An alanine in a helix, approached by both CDR2 and CDR3 of the starting nanobody, lies at the heart of this site on 2-amino-thiazoline-4-carboxylic acid hydrolase from Pseudomonadota. All structures and outcomes here come from computer prediction, and none has been measured in the laboratory.

Target sequence: MAASSPAGKDIEVTQQGHDKELPTLTRRRIQAEVIGPIYAEMVAAIGEEKAQAILDAAIRKAAVAEGKHFAALAPGGVTSMADFIKLYDLWTHDGALEIEVLEASDTTFNFDVTRCRYAESYREMGLGQIGHLMSCNRDGTFCQGYDPNIQLDRKQTIMAGAPRCTFRYSYKSEAE

Starting nanobody, numbered sequentially along the chain: EVQLVESGGGLVQAGGSLRLSCVASGITIKTPNFAWYRQPPGNERDWVATILFGGTEYADSVKGRFTVSRDNAKNTLYLQMNSLEPEDTATYYCWDINRDIWGQGTLVTVSS

This is the structural model for those sequences.
């Protein structure tokens, strides 16, 4: 057990634990079923602007924590762009994201998303208005926890109505 | 009944400006994820911009020239279009992404 505070089971993830974990799309749907009513109550109590600010902050903190969790599971305790690329299956699994890879290297992971089932699910649930907060805002923030040298530049998203998401991940090396 | 009604279209010379309005009824625009789309004559609808919590996303073709805003008191979404070019000629629609509700559109014609 490599983690100092073992909540997950490293050995199960590396062996058979993955088969028993819920796919990320399913997890997001379950989370959304609870978040939706909570958000509605926050809007009623404190208004939409404050409700969205609280939700955004909470989800970003959760994304950082998730990133730290996976960094602790990294082979040898060292993260890399190559390992991050492999880890990205968590979000693309079972076609939850359909992607077109433009470049993948030790310093670059550029791809476009041509279909996003997270966006589809949130819209079907009537929660599209907070879908960007619940999912898209996690992507760069996850990296803050996983490996802060990995930076995301994403100028458009399907969640926001664009025809595709334009993911541009780069590894920011130390300056002299 | 939920409705989105665009207005403000017209004929304008290249380099000119227009401001489009989208007035919502039966729903509120203070929630995010309202978008502008456009359909050039004989072509598919193209995404233009979307207002989100914390910011707005723009298509590359309009970035720096177009600005989305909203007035929650008037339940109205705006598209300010500056430095218009003939290729901006299209019918412009506002779109409630989450409910998949479109307005009727407003025609913008940019002459050279």
């Amino acid at each position: 057990m490599a983690a100092s505070s073992p909540a997950g089971k490293d050995i199960e993830v590396t062996q058979q634990g993955h088969d028993k974990e819920l796919p990320t799309l399913t997890r997001r749907r379950i989370q959304a079923e609870v978040i939706g009513p909570i958000y509605a109550e926050m809007v009623a109590a404190i208004g939409e602007e404050k409700a969205q600010a609280i939700l955004d902050a909470a989800i970003r903190k959760a994304a950082v924590a998730e990133g730290k969790h996976f960094a602790a599971l990294a082979p040898g305790g060292v993260t890399s762009m190559a390992d991050f690329i492999k880890l990205y299956d968590l979000w693309t699994h079972d076609g939850a994201l359909e992607i077109e890879v433009l470049e993948a290297s030790d310093t670059t992971f550029n791809f476009d998303v041509t279909r996003c089932r997270y966006a589809e699910s949130y819209r079907e649930m009537g929660l599209g208005q907070i879908g960007h907060l619940m999912s898209c805002n996690r992507d760069g923030t996850f990296c803050q926890g996983y490996d802060p040298n990995i930076q995301l530049d994403r100028k458009q998203t399907i969640m926001a109505g664009a025809p595709r998401c334009t993911f541009r991940y780069s590894y920011k090396s130390e300056a002299e | 009944e939920v409705q989105l009604v665009e207005s403000g279209g017209g004929l304008v010379q290249a380099g000119g400006s227009l401001r489009l309005s989208c007035v919502a009824s039966g729903i509120t625009i203070k929630t995010p994820n309202f978008a502008w789309y456009r359909q050039p004559p004989g072509n598919e609808r193209d995404w233009v911009a979307t207002i989100l919590f914390g910011g707005t996303e723009y298509a590359d073709s309009v970035k720096g020239r177009f600005t989305v805003s909203r007035d929650n008191a008037k339940n109205t979404l705006y598209l300010q279009m500056n430095s218009l070019e003939p290729e901006d000629t299209a019918t412009y629609y506002c779109w409630d992404i989450n409910r998949d509700i479109w307005g009727q559109g407003t025609l913008v014609t940019v002459s050279s």

That alanine is the target's Ala160. Each step introduces a mutation into the working design, the best nanobody so far, and is judged against it.

T50F, in CDR2, is predicted to diminish binding sharply. The original threonine lies against the target's Ala160 and hydrogen-bonds to its backbone. Phenylalanine has no hydroxyl and needs much more room, and the variant cannot be placed reliably on the target.

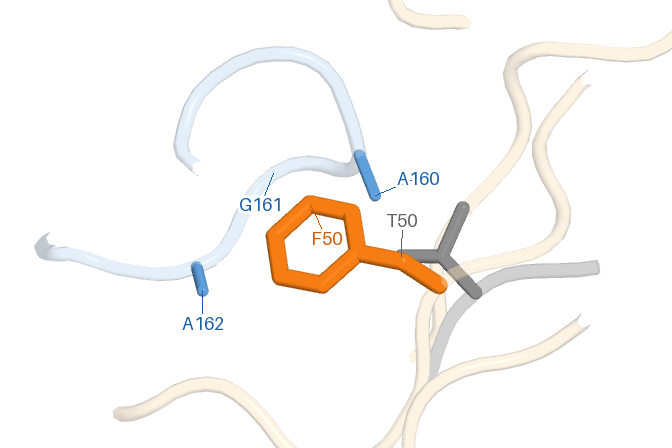
T50F laid onto the earlier design's pose near Ala160, Gly161 and Ala162, with the old side chain gray, the new one orange and target residues blue. Each close-up shows one of several predicted models, with close polar atoms joined by dashes; only those that persist from model to model count as bonds in the text.

With T50V, predicted affinity is far lower, and the binding pose is again uncertain. Valine has nearly the shape of threonine but a methyl in place of the hydroxyl. This points to the hydrogen bond with the target's Ala160 backbone as something a similar shape cannot replace.

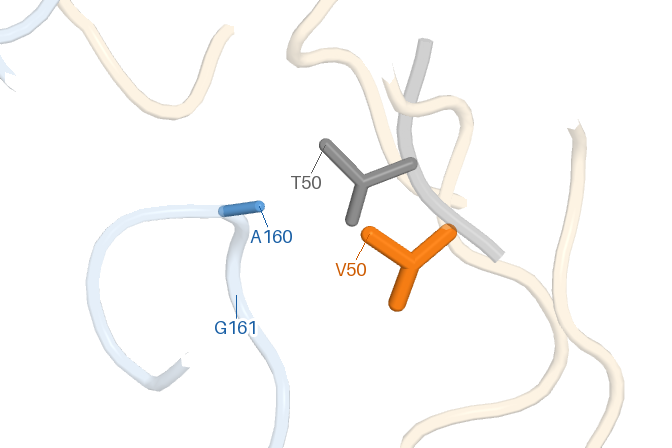
T50V beside the target's Ala160 and Gly161.

E57S, also in CDR2, is expected to give a much weaker binder. Glu57 rests along the target's Gln156 and Thr157, hydrogen-bonding to His132 and to both the side chain and backbone of Thr157. Serine is polar but probably too short to reach these partners, and no dependable pose emerges.

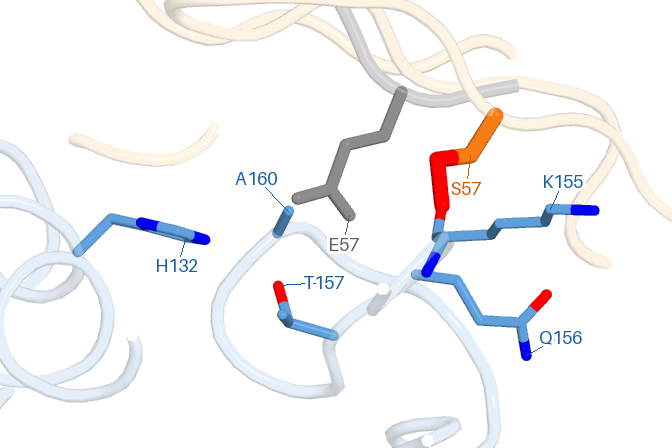
E57S with the target's His132, Lys155, Gln156, Thr157 and Ala160.

N33L, in CDR1, is predicted to be harmless but is not adopted. Leucine keeps the asparagine's contact with the target's Gln129 while giving up a hydrogen bond to the Gly128 backbone. Elsewhere, gains and losses may balance: for example, the binder's Thr31 gains a hydrogen bond to the target's Glu48, while Glu57 loses one to Thr157.

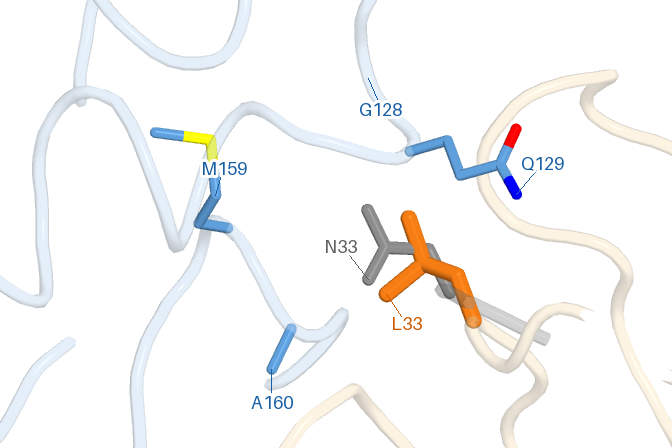
N33L near the target's Gly128, Gln129, Met159 and Ala160.

N33H is predicted to be harmful, and leaves no trustworthy pose. Since leucine is tolerated, losing the asparagine's bond to the target's Gly128 is an unlikely explanation by itself. The rigid, polar ring may simply fit poorly beside this loop.

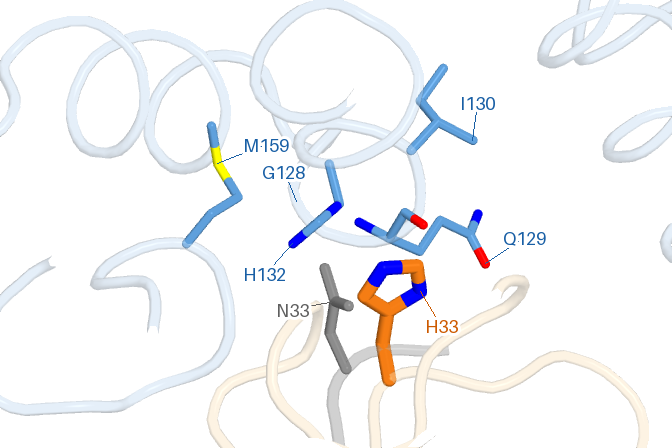
N33H near the target's Gly128, Gln129, Ile130, His132 and Met159.

K30N leaves predicted affinity essentially unchanged. Neither lysine nor asparagine at this CDR1 position touches the target consistently, so the exchange has little to act on, and Lys30 stays.

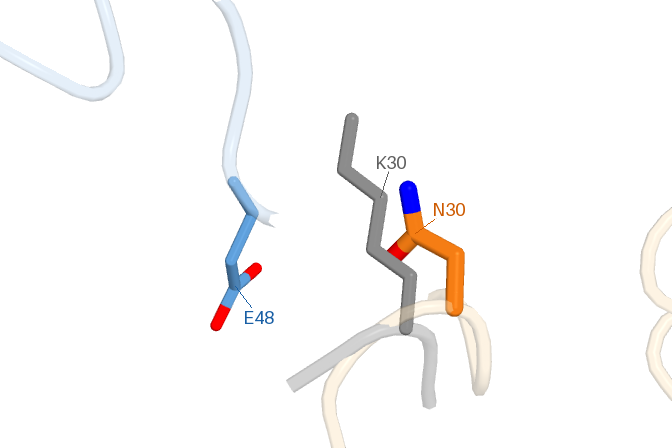
K30N and the target's Glu48.

T50E is expected to make a far weaker binder, with no well-defined pose. Glutamate is longer than threonine and, when charged, cannot donate a hydrogen bond to a backbone carbonyl. Like phenylalanine and valine, it lacks the small hydroxyl that appears to suit the target's Ala160.

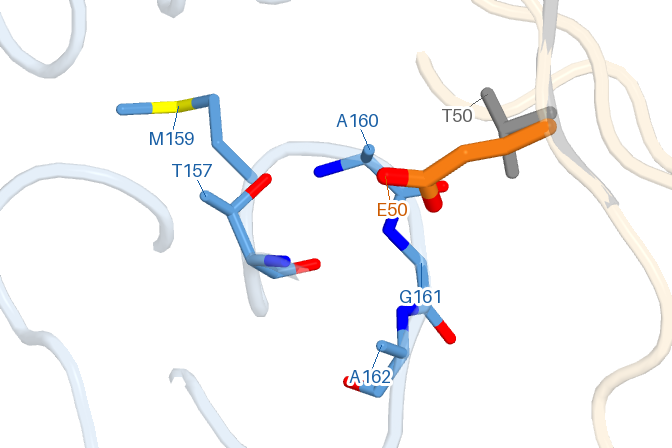
T50E laid onto the earlier design's pose, with the target's Thr157 and Met159 to Ala162.

P32H, in CDR1, is predicted to boost binding and enters the working design. Proline lies against the target's Gln52, whereas histidine meets Gln129. Nearby, the binder's Lys30 gains a salt bridge to Glu49, and Thr31 gains hydrogen bonds to Glu48 and, through its own backbone, to Gln129. In exchange, the binder's Asn33 and Asn98 lose their bonds to the Gly128 and Gln129 backbone, and Phe53 loses contact with Asp56. Removing the constrained proline may let CDR1 settle more favorably.

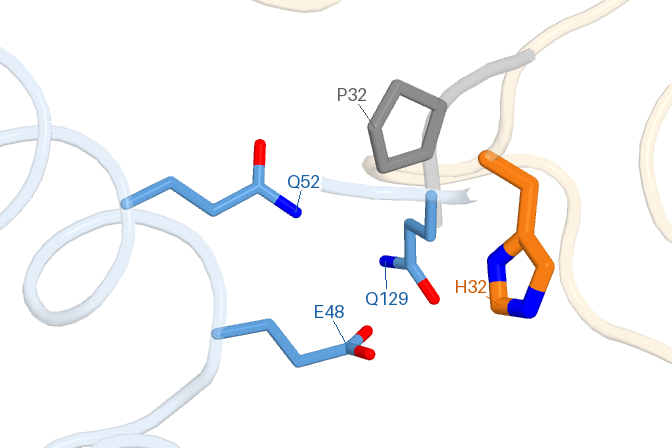
P32H among the target's Glu48, Gln52 and Gln129.

Predicted affinity is higher with E57Q, which is also carried forward. Glutamine retains the hydrogen bonds to the target's Thr157 and the contact with Gln156, and now leans on Lys155 instead of Thr157. The binder's Phe53 regains contact with Asp56, though its backbone loses a bond to His132. Glutamate's reach and polarity seem to matter more than its charge, and an amide can donate hydrogen bonds as well as accept them.

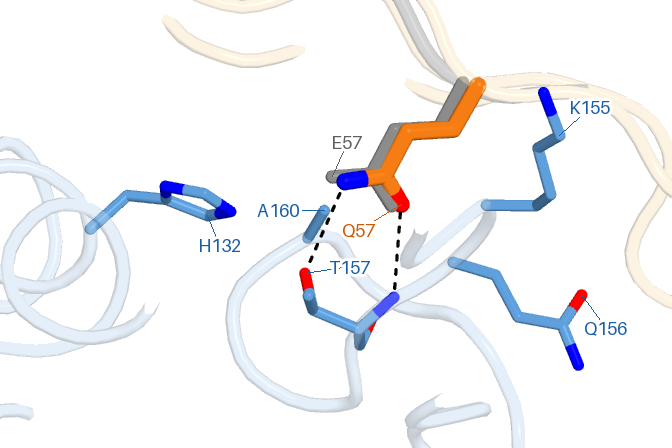
E57Q with the target's His132, Lys155, Gln156, Thr157 and Ala160.

G54D, in CDR2, is predicted to be neutral and is set aside. Where glycine has no lasting contact, aspartate forms a salt bridge with the target's Arg60 and hydrogen bonds with His132 and Asn137. However, it sits near the similarly charged Asp56, and the binder's Phe53 loses contact with Asp56 and Leu133. These costs plausibly cancel the new bonds.

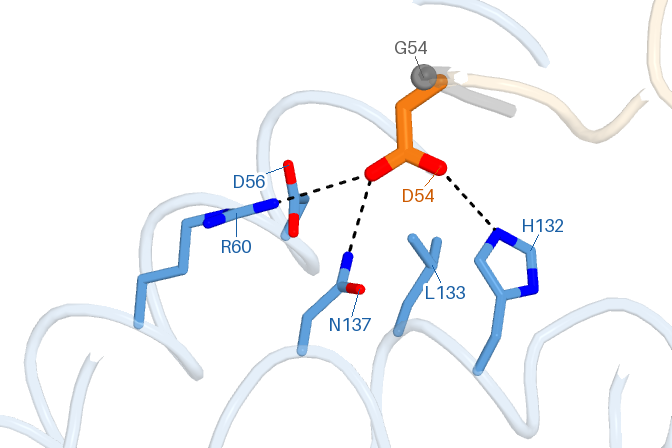
G54D among the target's Asp56, Arg60, His132, Leu133 and Asn137.

G55E is expected to yield a weaker binder. The glycine makes no regular contact, and the glutamate only grazes the target's Arg60. Despite some new CDR2 contacts, the binder's Thr31 and His32 lose their hold on Gln129, and Phe53 leaves Ala53. The loop may need glycine's flexibility, although the contacts do not establish this.

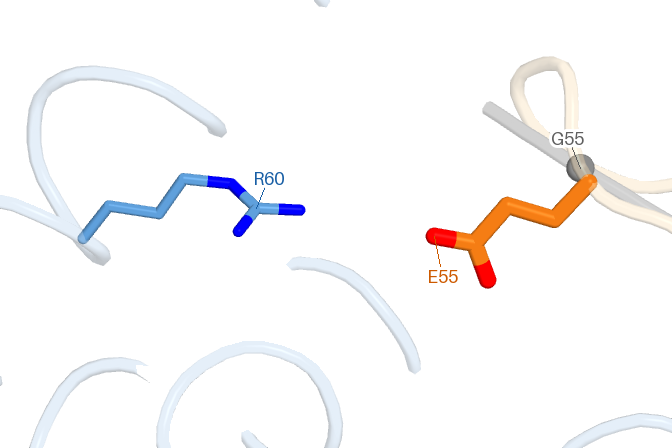
G55E and the target's Arg60.

Q57L is predicted to be very harmful. Leucine merely brushes the target's Lys155 and Ala160, and its nonpolar side chain cannot reproduce the glutamine's hydrogen bonds to Thr157. Their loss probably accounts for much of the decline.

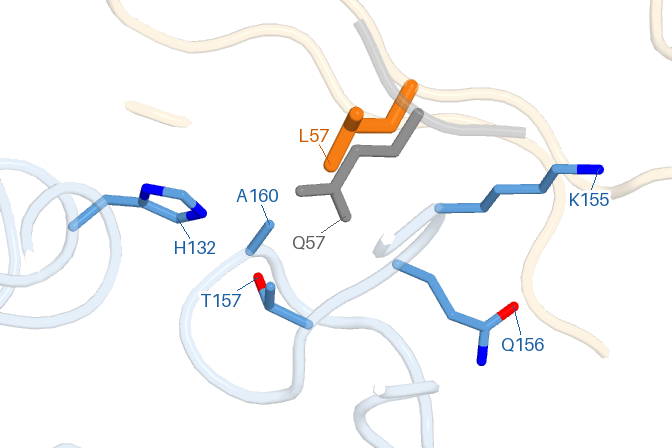
Q57L near the target's His132, Lys155, Gln156, Thr157 and Ala160.

H32E makes little difference to predicted affinity, and His32 is retained. The histidine touches and hydrogen-bonds to the target's Gln129, while glutamate loses these contacts and approaches the negative Glu48. The contacts do not explain this tolerance, but it suggests that the earlier gain owes more to removing proline than to adding histidine.

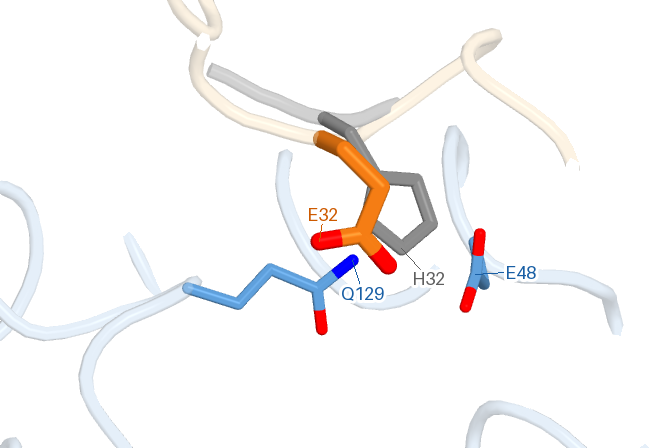
H32E with the target's Glu48 and Gln129.

For Q57H, predicted affinity is much lower, and the complex has no reliable arrangement. Histidine can form hydrogen bonds, but its ring probably cannot present them to the target's Thr157 as the flexible glutamine does. Polarity alone appears insufficient here.

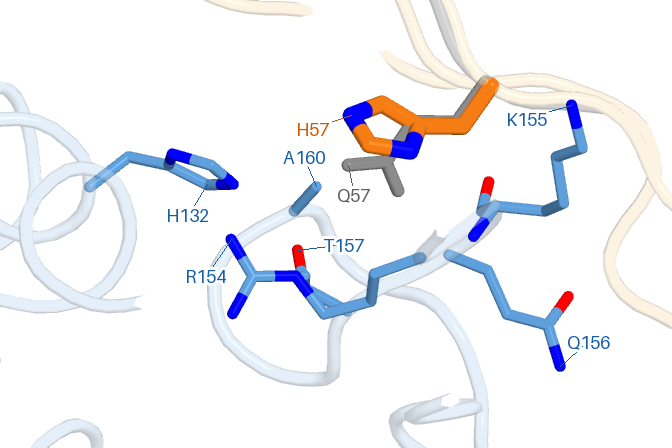
Q57H laid onto the earlier design's pose, with the target's His132, Arg154 to Thr157 and Ala160.

I97V, in CDR3, is predicted to be helpful and is kept. Valine touches the target's Ala160 and Gly161 just as isoleucine does, with one carbon fewer. The binder's Asn98 gains a hydrogen bond to the Gly128 backbone, while Asn33 loses one to the Gln129 backbone. The smaller side chain may let CDR3 sit more comfortably, though this exchange of bonds does not clearly explain the gain.

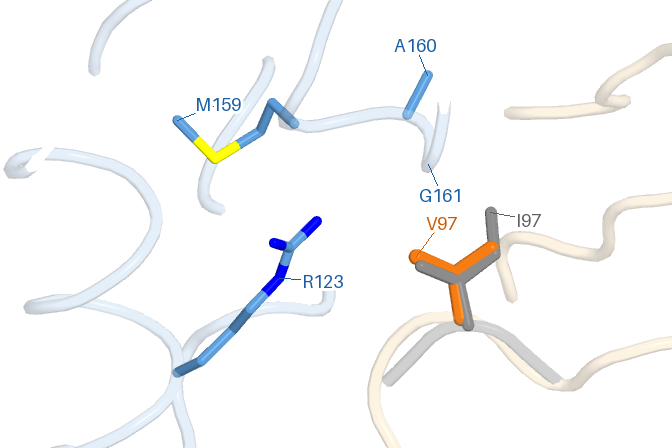
I97V near the target's Arg123, Met159, Ala160 and Gly161.

The best design overall carries P32H/E57Q/I97V. It has a confidently modelled interface and is expected to be a much stronger binder than the starting nanobody.

Final sequence: EVQLVESGGGLVQAGGSLRLSCVASGITIKTHNFAWYRQPPGNERDWVATILFGGTQYADSVKGRFTVSRDNAKNTLYLQMNSLEPEDTATYYCWDVNRDIWGQGTLVTVSS

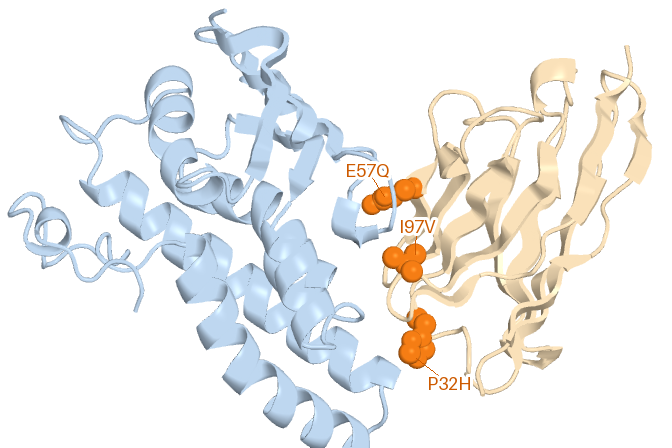
The whole final complex, with the target pale blue, the binder pale orange and side chains that differ from the start as orange spheres.

The predictions favor a binder that makes well-placed hydrogen bonds to the target's stretch from Lys155 to Pro163. Binder position 50 needs threonine's small, hydroxyl-bearing side chain against the Ala160 backbone. Position 57 needs a long, flexible, polar side chain directed at Thr157, with glutamine preferred to glutamate. Position 97 favors a compact hydrophobic residue over Ala160 and Gly161, and position 32 favors histidine over proline, with glutamate doing about as well as histidine.

Several residues that are never mutated complete the modelled interface. The framework's Tyr37 hydrogen-bonds to the target's Gly161 backbone, and Trp47 covers Gln156, Ala162 and Pro163. The binder's Phe53 lies against Gln52, Ala53, Asp56 and Leu133, while Thr31 and Asn98 bond to Glu48 and Gly128, respectively.

The predictions argue against phenylalanine, valine or glutamate at binder position 50, serine, leucine or histidine at 57, histidine at 33 and glutamate at 55. They also give no advantage to an added charge whose new bonds come at the expense of existing packing, as with aspartate at 54.